A phenylalanine on one of the target's helices lay at the heart of the binding site, in a hydrophobic patch bordered by lysines, an arginine and a few acidic residues. The target was a bacterial addiction module toxin of the RelE/StbE family, and the binder was a nanobody. None of these binders was made or assayed, so every structure and outcome below is a prediction.

Target sequence: MVHPPCIGYEIIFSDEAKKALKKLDDQIISKIFKKTKQLRSEQACALNIKKLKSKNNLYRLRVGDYRIIYSIEHAKVIIYIIDIGHRRDIYNKMDRRLKLMSL

Starting nanobody, numbered sequentially rather than by an antibody scheme: QVQLVESGGGLVQAGGSLRLSCAASGFGDDVWRMEWYRQAPGKEREGVASIKTVGHGTRYADSVKGRFTISRDNAKNTVYLQMNSLKPEDTAVYYCNVKAISEPRGEADYWGQGTQVTVSA

Backbone model:
């Protein structure tokens, strides 16, 4: 398990993540909601998660062809959803944001 | 605090028309789908029409196709149901439902209190 389950944490979506989510087909939206909800339960152990190489507790959740970039803010007891996108688009777009966050 | 307020219900003769409105307040840009449901006395609640807030995506129950039209006003966060060629079997309480991104849990469904539609023979 890449990180322990975040039992009882609030899930907060960034404006960019909300905008990206609303453009997707309903079935993809529902699947992403289901998988992100599992981050706050024991079912997190079944999720496809990778820790990114940044030092800011950044993670990537895989949902089919989509990637959810999130951070865990333990002091605030939140899971912050930073961005959502297709596997090809998210890496190019997010590479710049990840570099800025590590500064 | 979020709120859904339905309006536009009433009594109408068969063959008539009504336009329902549902104003969603307090949601900001969090709503991604808006729907209409109805419940007749002694029956289960059933879906009537559904619309996405971004892009295209409308759905209708077979019993209302061609008679009802769902539409939205994104600026007002309001969904409408134009009901034409009304039949007595359309008599029900009509409920607005929105699907939204919810800060505590990531997503949630929200329901209005309903508006009565009565279609007389």
């Amino acid at each position: 398990m890449v990180h322990p389950p975040c039992i009882g944490y609030e899930i907060i979506f960034s404006d960019e993540a909300k905008k990206a989510l609303k453009k997707l087909d309903d079935q993809i939206i529902s699947k992403i909601f289901k998988k992100t909800k599992q981050l706050r339960s024991e079912q997190a152990c079944a999720l496809n998660i990778k820790k990114l190489k940044s030092k800011n507790n950044l993670y990537r959740l895989r949902v089919g062809d989509y990637r959810i970039i999130y951070s865990i803010e333990h002091a605030k007891v939140i899971i912050y959803i930073i961005d959502i996108g297709h596997r090809r688009d998210i890496y190019n777009k997010m590479d710049r944001r990840l570099k800025l966050m590590s500064l | 605090q979020v709120q859904l307020v339905e309006s536009g219900g009433g009594l109408v003769q068969a063959g008539g028309s009504l336009r329902l409105s549902c104003a969603a307040s307090g949601f900001g840009d969090d709503v991604w789908r808006m729907e209409w449901y109805r419940q007749a006395p002694g029956k289960e609640r059933e879906g009537v029409a559904s619309i996405k807030t971004v892009g295209h995506g409308t759905r209708y129950a077979d019993s209302v196709k061609g008679r009802f039209t769902i539409s939205r006003d994104n600026a007002k966060n309001t969904v409408y149901l134009q009901m034409n060629s009304l039949k007595p079997e359309d008599t029900a309480v009509y409920y607005c439902n929105v699907k939204a991104i919810s800060e505590p849990r990531g997503e949630a469904d929200y329901w209005g209190q309903g508006t009565q539609v009565t279609v007389s023979a």

That phenylalanine, Phe33, was contacted by the binder's Trp32 in CDR1 and by Ile101 and Glu107 in CDR3. Nearby, the binder's Asp30 paired with target Lys18, while its Arg33, Lys52 and Arg59 gathered around target Asp26. Each mutant was built on the best design so far, the working design, and compared with it.

Introducing V31D into CDR1 greatly decreased the predicted affinity for the target. The binder's Val31 had only grazed target Lys22, and with aspartate there the complex had no reliable pose. A third acid directly after Asp29 and Asp30 may have unsettled the loop, but the contacts offered no explanation. The starting sequence remained the working design.

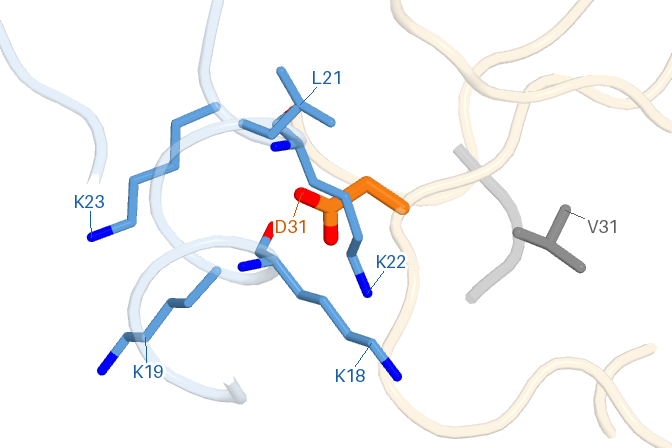
V31D laid onto the earlier design's pose near target Lys18, Lys22 and Lys23, with the old side chain gray, the new one orange and target residues blue. In every panel, a dashed line is a polar contact in that particular model; a bond that most other predictions lack is treated as absent in the text.

R105D was tried in CDR3, and binding rose, per the model. The binder's Arg105 had sat close to target Arg40, one positive charge against another. Asp105 formed a salt bridge with that arginine and packed against target Lys37. Turning repulsion into attraction was the likely benefit, even though the binder's Arg33 lost its packing on target Asp26. This mutant became the working design.

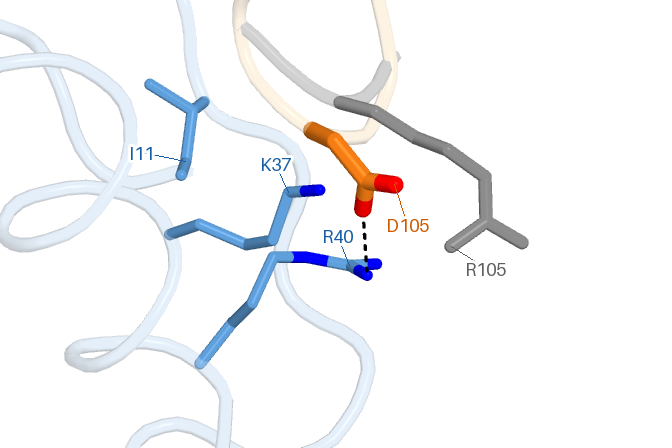
R105D with target Ile11, Lys37 and Arg40.

Predicted binding after I101L, also in CDR3, was sharply reduced. The binder's Ile101 had nestled against target Phe13, Lys18 and Leu21, whereas the leucine mutant could not be docked with confidence. Leucine is equally large and similarly hydrophobic but branches one carbon farther from the backbone, which suggested that shape mattered here. Isoleucine stayed.

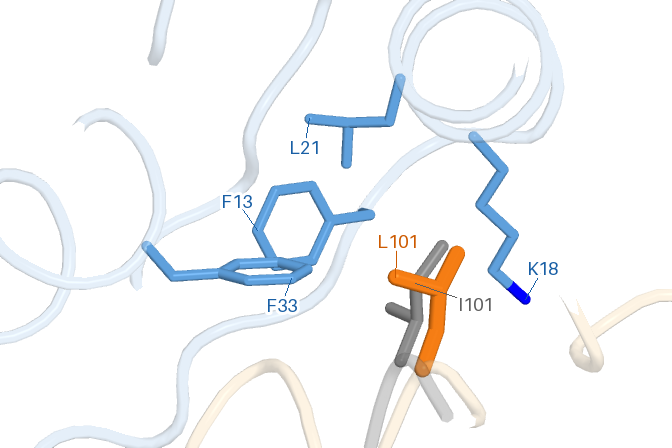
I101L among target Phe13, Lys18, Leu21 and Phe33.

Given E103P, the mutant was expected to surpass the working design in binding. Glu103 in CDR3 had packed on target Ile12 but held its negative charge near target Glu10. Proline kept the packing without the charge and may also have stiffened the loop. Elsewhere, the binder's Trp32 and Arg33 gained packing on target Lys22 and Asp26, respectively, while its Lys52 lost the salt bridge to Asp26. The swap was carried forward alongside R105D.

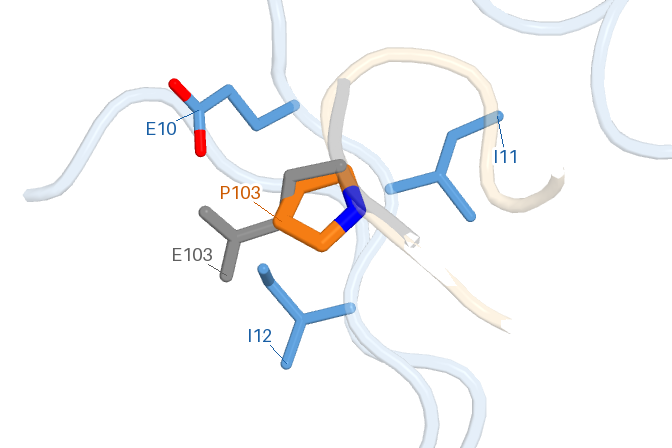
E103P beside target Glu10, Ile11 and Ile12.

When V54I was modeled, the complex was destabilized. Val54 in CDR2 had rested on both Lys22 and Lys23 of the target, whose long side chains offer some nonpolar surface. The larger isoleucine touched only Lys22, so it apparently fitted less well. New packing between the binder's Pro104 and target Arg40 did not compensate, and valine was retained.

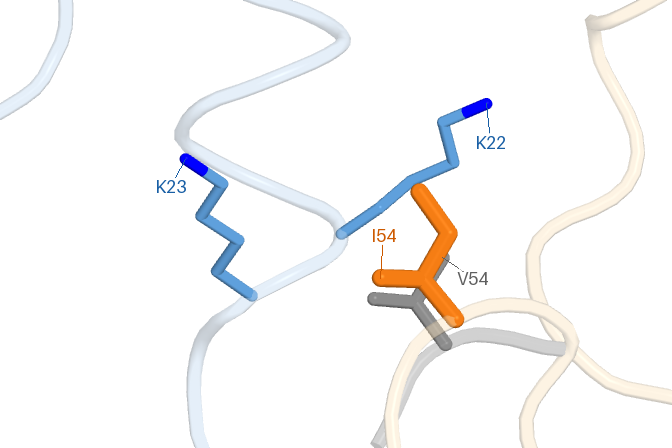
V54I with target Lys22 and Lys23.

Introducing G106Y into CDR3 lowered the computed affinity. The binder's Gly106 had just brushed target Ile11, Phe13 and Phe33. Tyrosine packed on all of them and on Arg40, and hydrogen-bonded to the Ile11 backbone. Its neighbors in the loop lost ground, however: Pro103 left target Ile12, Pro104 lost its backbone hydrogen bond with Ile11, and Asp105 stopped packing on Lys37. The ring seemed to gain its contacts by displacing the loop, and the swap was dropped.

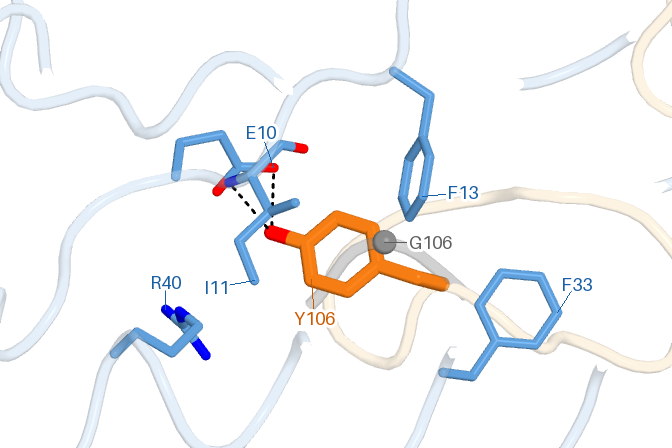
G106Y among target Glu10, Ile11, Phe13, Phe33 and Arg40.

P104K was tried, and modeled binding fell. Pro104 in CDR3 had packed on target Glu10, while its backbone hydrogen-bonded to the backbone of Ile11 and to Arg40. Lysine preserved only the bond to Arg40 and formed no salt bridge with Glu10. The binder's Pro103 also came off target Ile12. The proline ring had probably held this stretch in shape against the target strand, and it was kept.

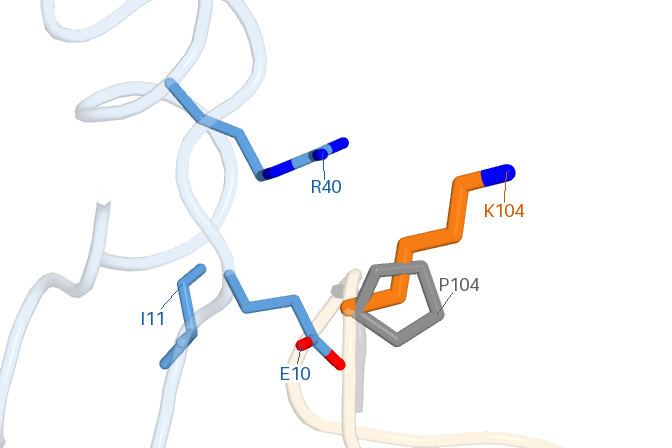
P104K near target Glu10, Ile11 and Arg40.

Predicted binding after D29T was essentially unchanged. This CDR1 residue hydrogen-bonded to target Lys22 through its backbone, which threonine did just as aspartate had. The negative charge therefore appeared dispensable, but with nothing gained, the working design kept Asp29.

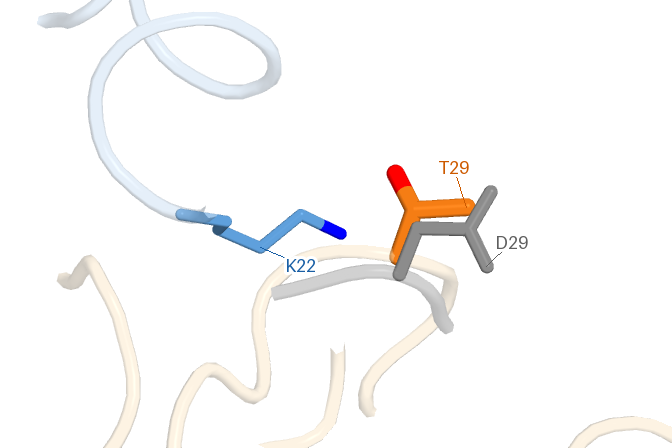
D29T with target Lys22.

Given P104L, the mutant was expected to bind far more weakly than the working design. Like lysine, leucine retained only the backbone bond to target Arg40. This time the binder's Pro103 left target Ile12 and took over the Glu10 packing and the Ile11 backbone bond, as though the loop had slipped along the strand. Hydrophobic character alone did not seem to replace the ring at position 104, and the swap was discarded.

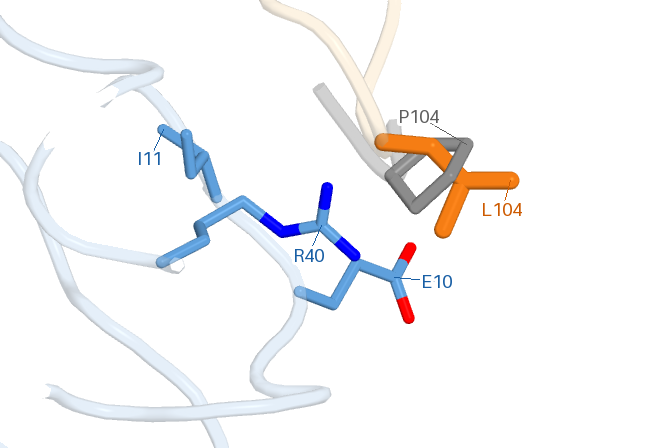
P104L near target Glu10, Ile11 and Arg40.

When D30Y was modeled, the complex was severely destabilized. Asp30 in CDR1 had formed a salt bridge with target Lys18, and the tyrosine mutant settled into no dependable pose. The swap both removed a charge and added a bulky ring, either of which could have been responsible. Aspartate stayed.

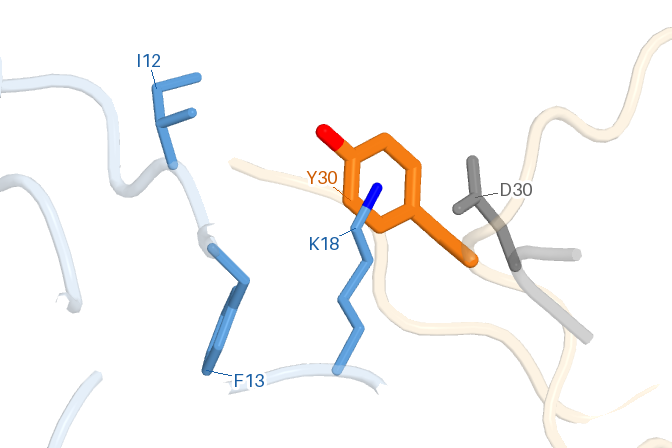
D30Y with target Ile12, Phe13 and Lys18.

Introducing D30W likewise cut the predicted affinity steeply. Tryptophan could not reproduce the salt bridge to target Lys18, and again the binder's placement was uncertain. Although aromatic rings can interact favorably with lysine, neither ring substituted for the small acid here. The working design was left as it was.

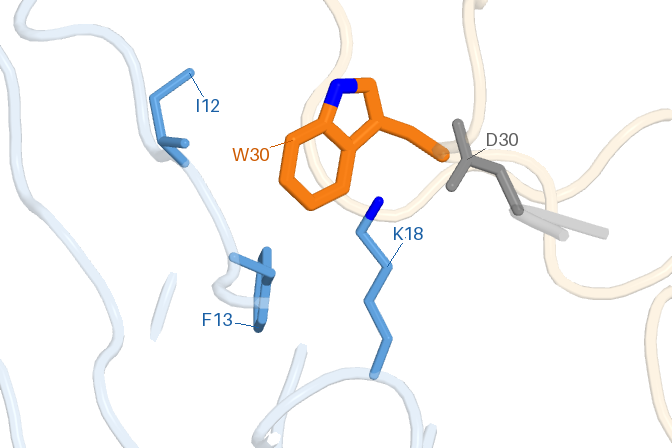
D30W with target Ile12, Phe13 and Lys18.

G106I was tried, and binding dropped a long way, per the model. Where the binder's glycine had hardly touched the target, isoleucine packed on Ile11, Phe13, Phe33 and Lys37. The binder also gained salt bridges from Lys52 to target Asp26 and from Glu107 to target Lys37. Yet, as with tyrosine, Pro104 lost its backbone bond to Ile11 and Asp105 its packing on Lys37. A side chain branched so near the backbone may have been especially awkward for this loop, so glycine remained.

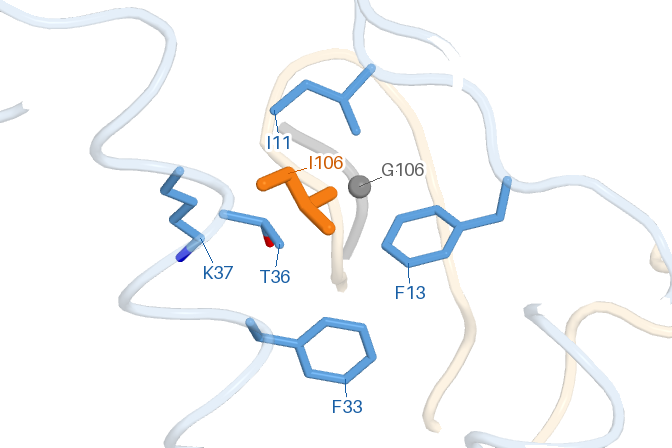
G106I among target Ile11, Phe13, Phe33, Thr36 and Lys37.

Computed binding after P103H was about the same. The binder's proline had packed on target Ile12, whereas histidine packed on Glu10 and hydrogen-bonded to it, apparently an even trade. Since two such different residues performed alike, the earlier gain at this position probably owed more to removing glutamate's charge than to proline's rigidity. Pro103 stayed in the working design.

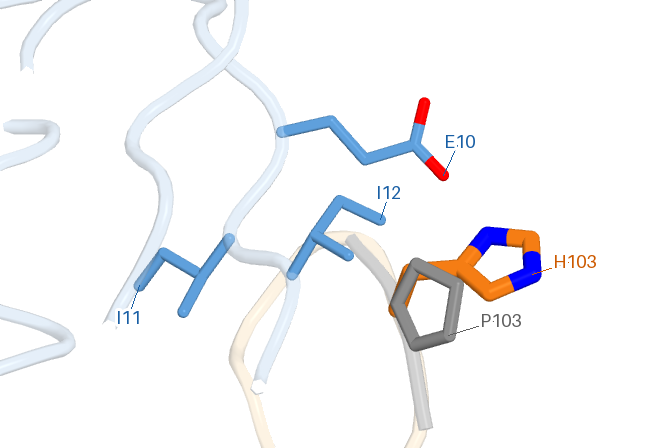
P103H beside target Glu10, Ile11 and Ile12.

Given D109E, the mutant was expected to bind better than the working design. Neither aspartate nor glutamate at this CDR3 position made a lasting contact with the target. The binder's Lys52 regained its salt bridge to target Asp26, and Trp32 lost its packing on target Lys22. That bridge had also returned in poorer mutants, so the contacts did not account for the gain. The swap joined R105D and E103P in the working design.

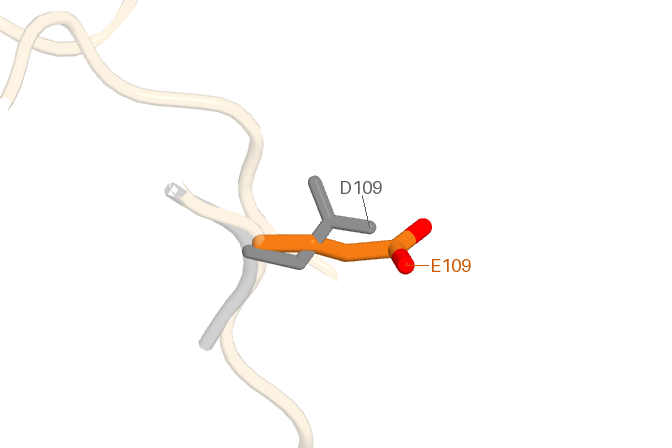
D109E, with no target residue close enough to be drawn.

When D30Y was modeled again, now with Glu109 present, the complex was once more strongly destabilized. The salt bridge from the binder's Asp30 to target Lys18 was forfeited, and no trustworthy pose emerged. The change in CDR3 had not made this swap tolerable, and Asp30 was kept.

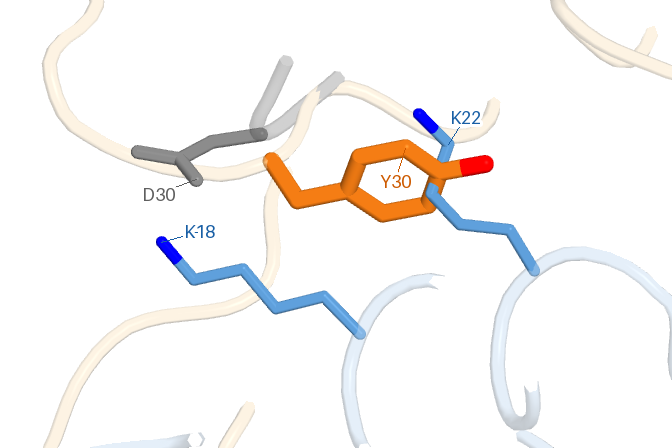
D30Y laid onto the earlier design's pose, with target Lys18 and Lys22.

Introducing D105P into CDR3 greatly weakened the predicted affinity. By this point the binder's Asp105 formed salt bridges with both Lys37 and Arg40 of the target, whereas proline held no steady contact. The losses spread to Pro103, which left target Ile12, and Pro104, which lost its backbone bonds to Ile11 and Arg40. The swap presumably removed a charged anchor and distorted the loop with a third consecutive proline. It was not adopted.

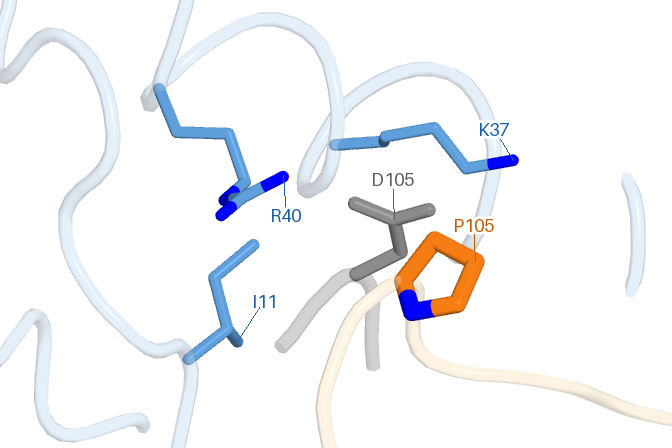
D105P with target Ile11, Lys37 and Arg40.

V31K was tried in CDR1, and modeled binding declined. Lysine, like valine, only skimmed target Lys22, while the binder's Val54 lost its packing on target Lys23. With both an acid and a base faring worse at position 31, simple charge matching was an unlikely explanation. Valine may instead have supported the loop's shape, and it stayed.

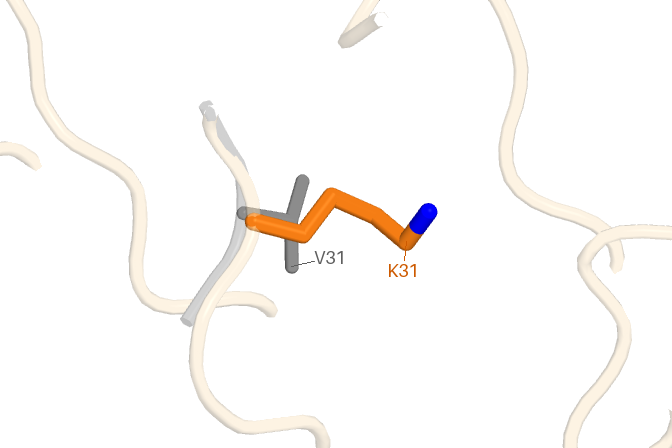
V31K, with no target residue near enough to be shown.

Predicted binding after D29Y was reduced. The binder's backbone hydrogen bond to target Lys22 survived and no other contact changed, leaving the decline unexplained. Since threonine had been tolerated, bulk was a likelier cause than loss of charge. The swap was set aside.

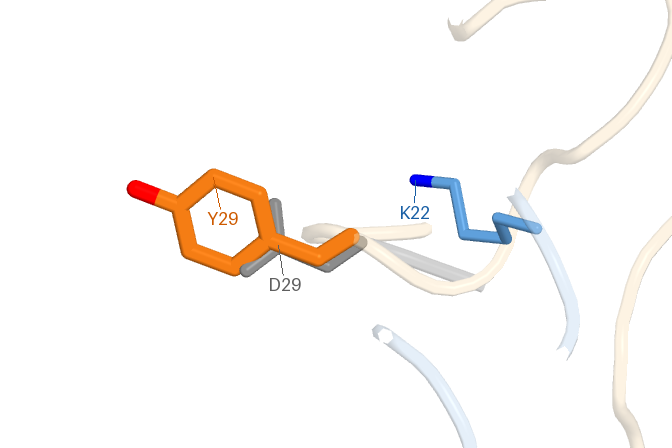
D29Y with target Lys22.

Given G106N, the mutant was expected to fall short of the working design in binding. Asparagine went beyond glycine's glancing contacts, hydrogen-bonding to the backbone of target Ile11 and packing on Phe13 and Phe33. However, the binder's Pro104 lost its packing on target Glu10 and its backbone bond to Arg40. Every side chain tried at position 106 had cost Pro104 a backbone hydrogen bond, suggesting that the loop needed glycine's small size or flexibility. Gly106 was retained.

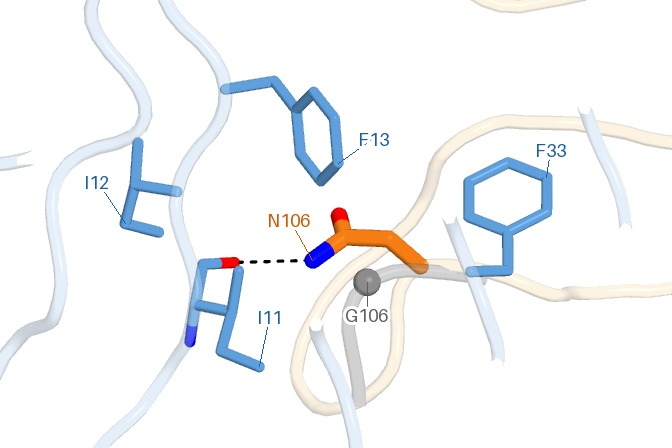
G106N among target Ile11, Ile12, Phe13 and Phe33.

The best design overall carried E103P, R105D and D109E, all in CDR3. It was predicted to bind far better than the starting nanobody, with a confidently modeled interface.

Final sequence: QVQLVESGGGLVQAGGSLRLSCAASGFGDDVWRMEWYRQAPGKEREGVASIKTVGHGTRYADSVKGRFTISRDNAKNTVYLQMNSLKPEDTAVYYCNVKAISPPDGEAEYWGQGTQVTVSA

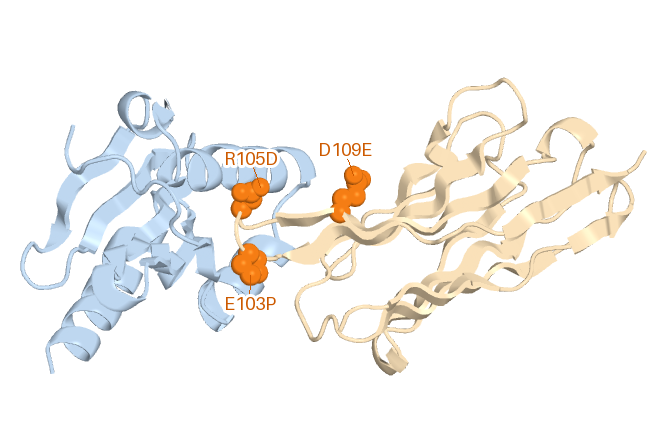
The final complex, with the target pale blue, the binder pale orange and the side chains that differ from the start as orange spheres.

Taken together, the predictions favored a binder that covered the target's hydrophobic patch and matched the charges around it. Isoleucine at binder position 101, rather than leucine, suited the surface formed by target Phe13, Leu21 and Phe33. The binder's Trp32 lay on target Ile29 and Phe33, and its Arg33 and Lys52 paired with Asp26, although those positions were never varied. Aspartate was favored at binder position 30, facing target Lys18, and at 105, facing Lys37 and Arg40. Along the target strand from Glu10 to Ile12, the preference was for a nonacidic residue at binder position 103, proline at 104 and glycine at 106. Valine was best among the residues tried at 31 and 54, a small residue sufficed at 29, and glutamate was favored at 109 for no evident reason.

The predictions argued against like charges facing target Glu10 or Arg40, aromatic rings at binder positions 29 and 30, charges at 31 and proline at 105. They also disfavored side chains that added contacts of their own while loosening the backbone hydrogen bonds between CDR3 and the target.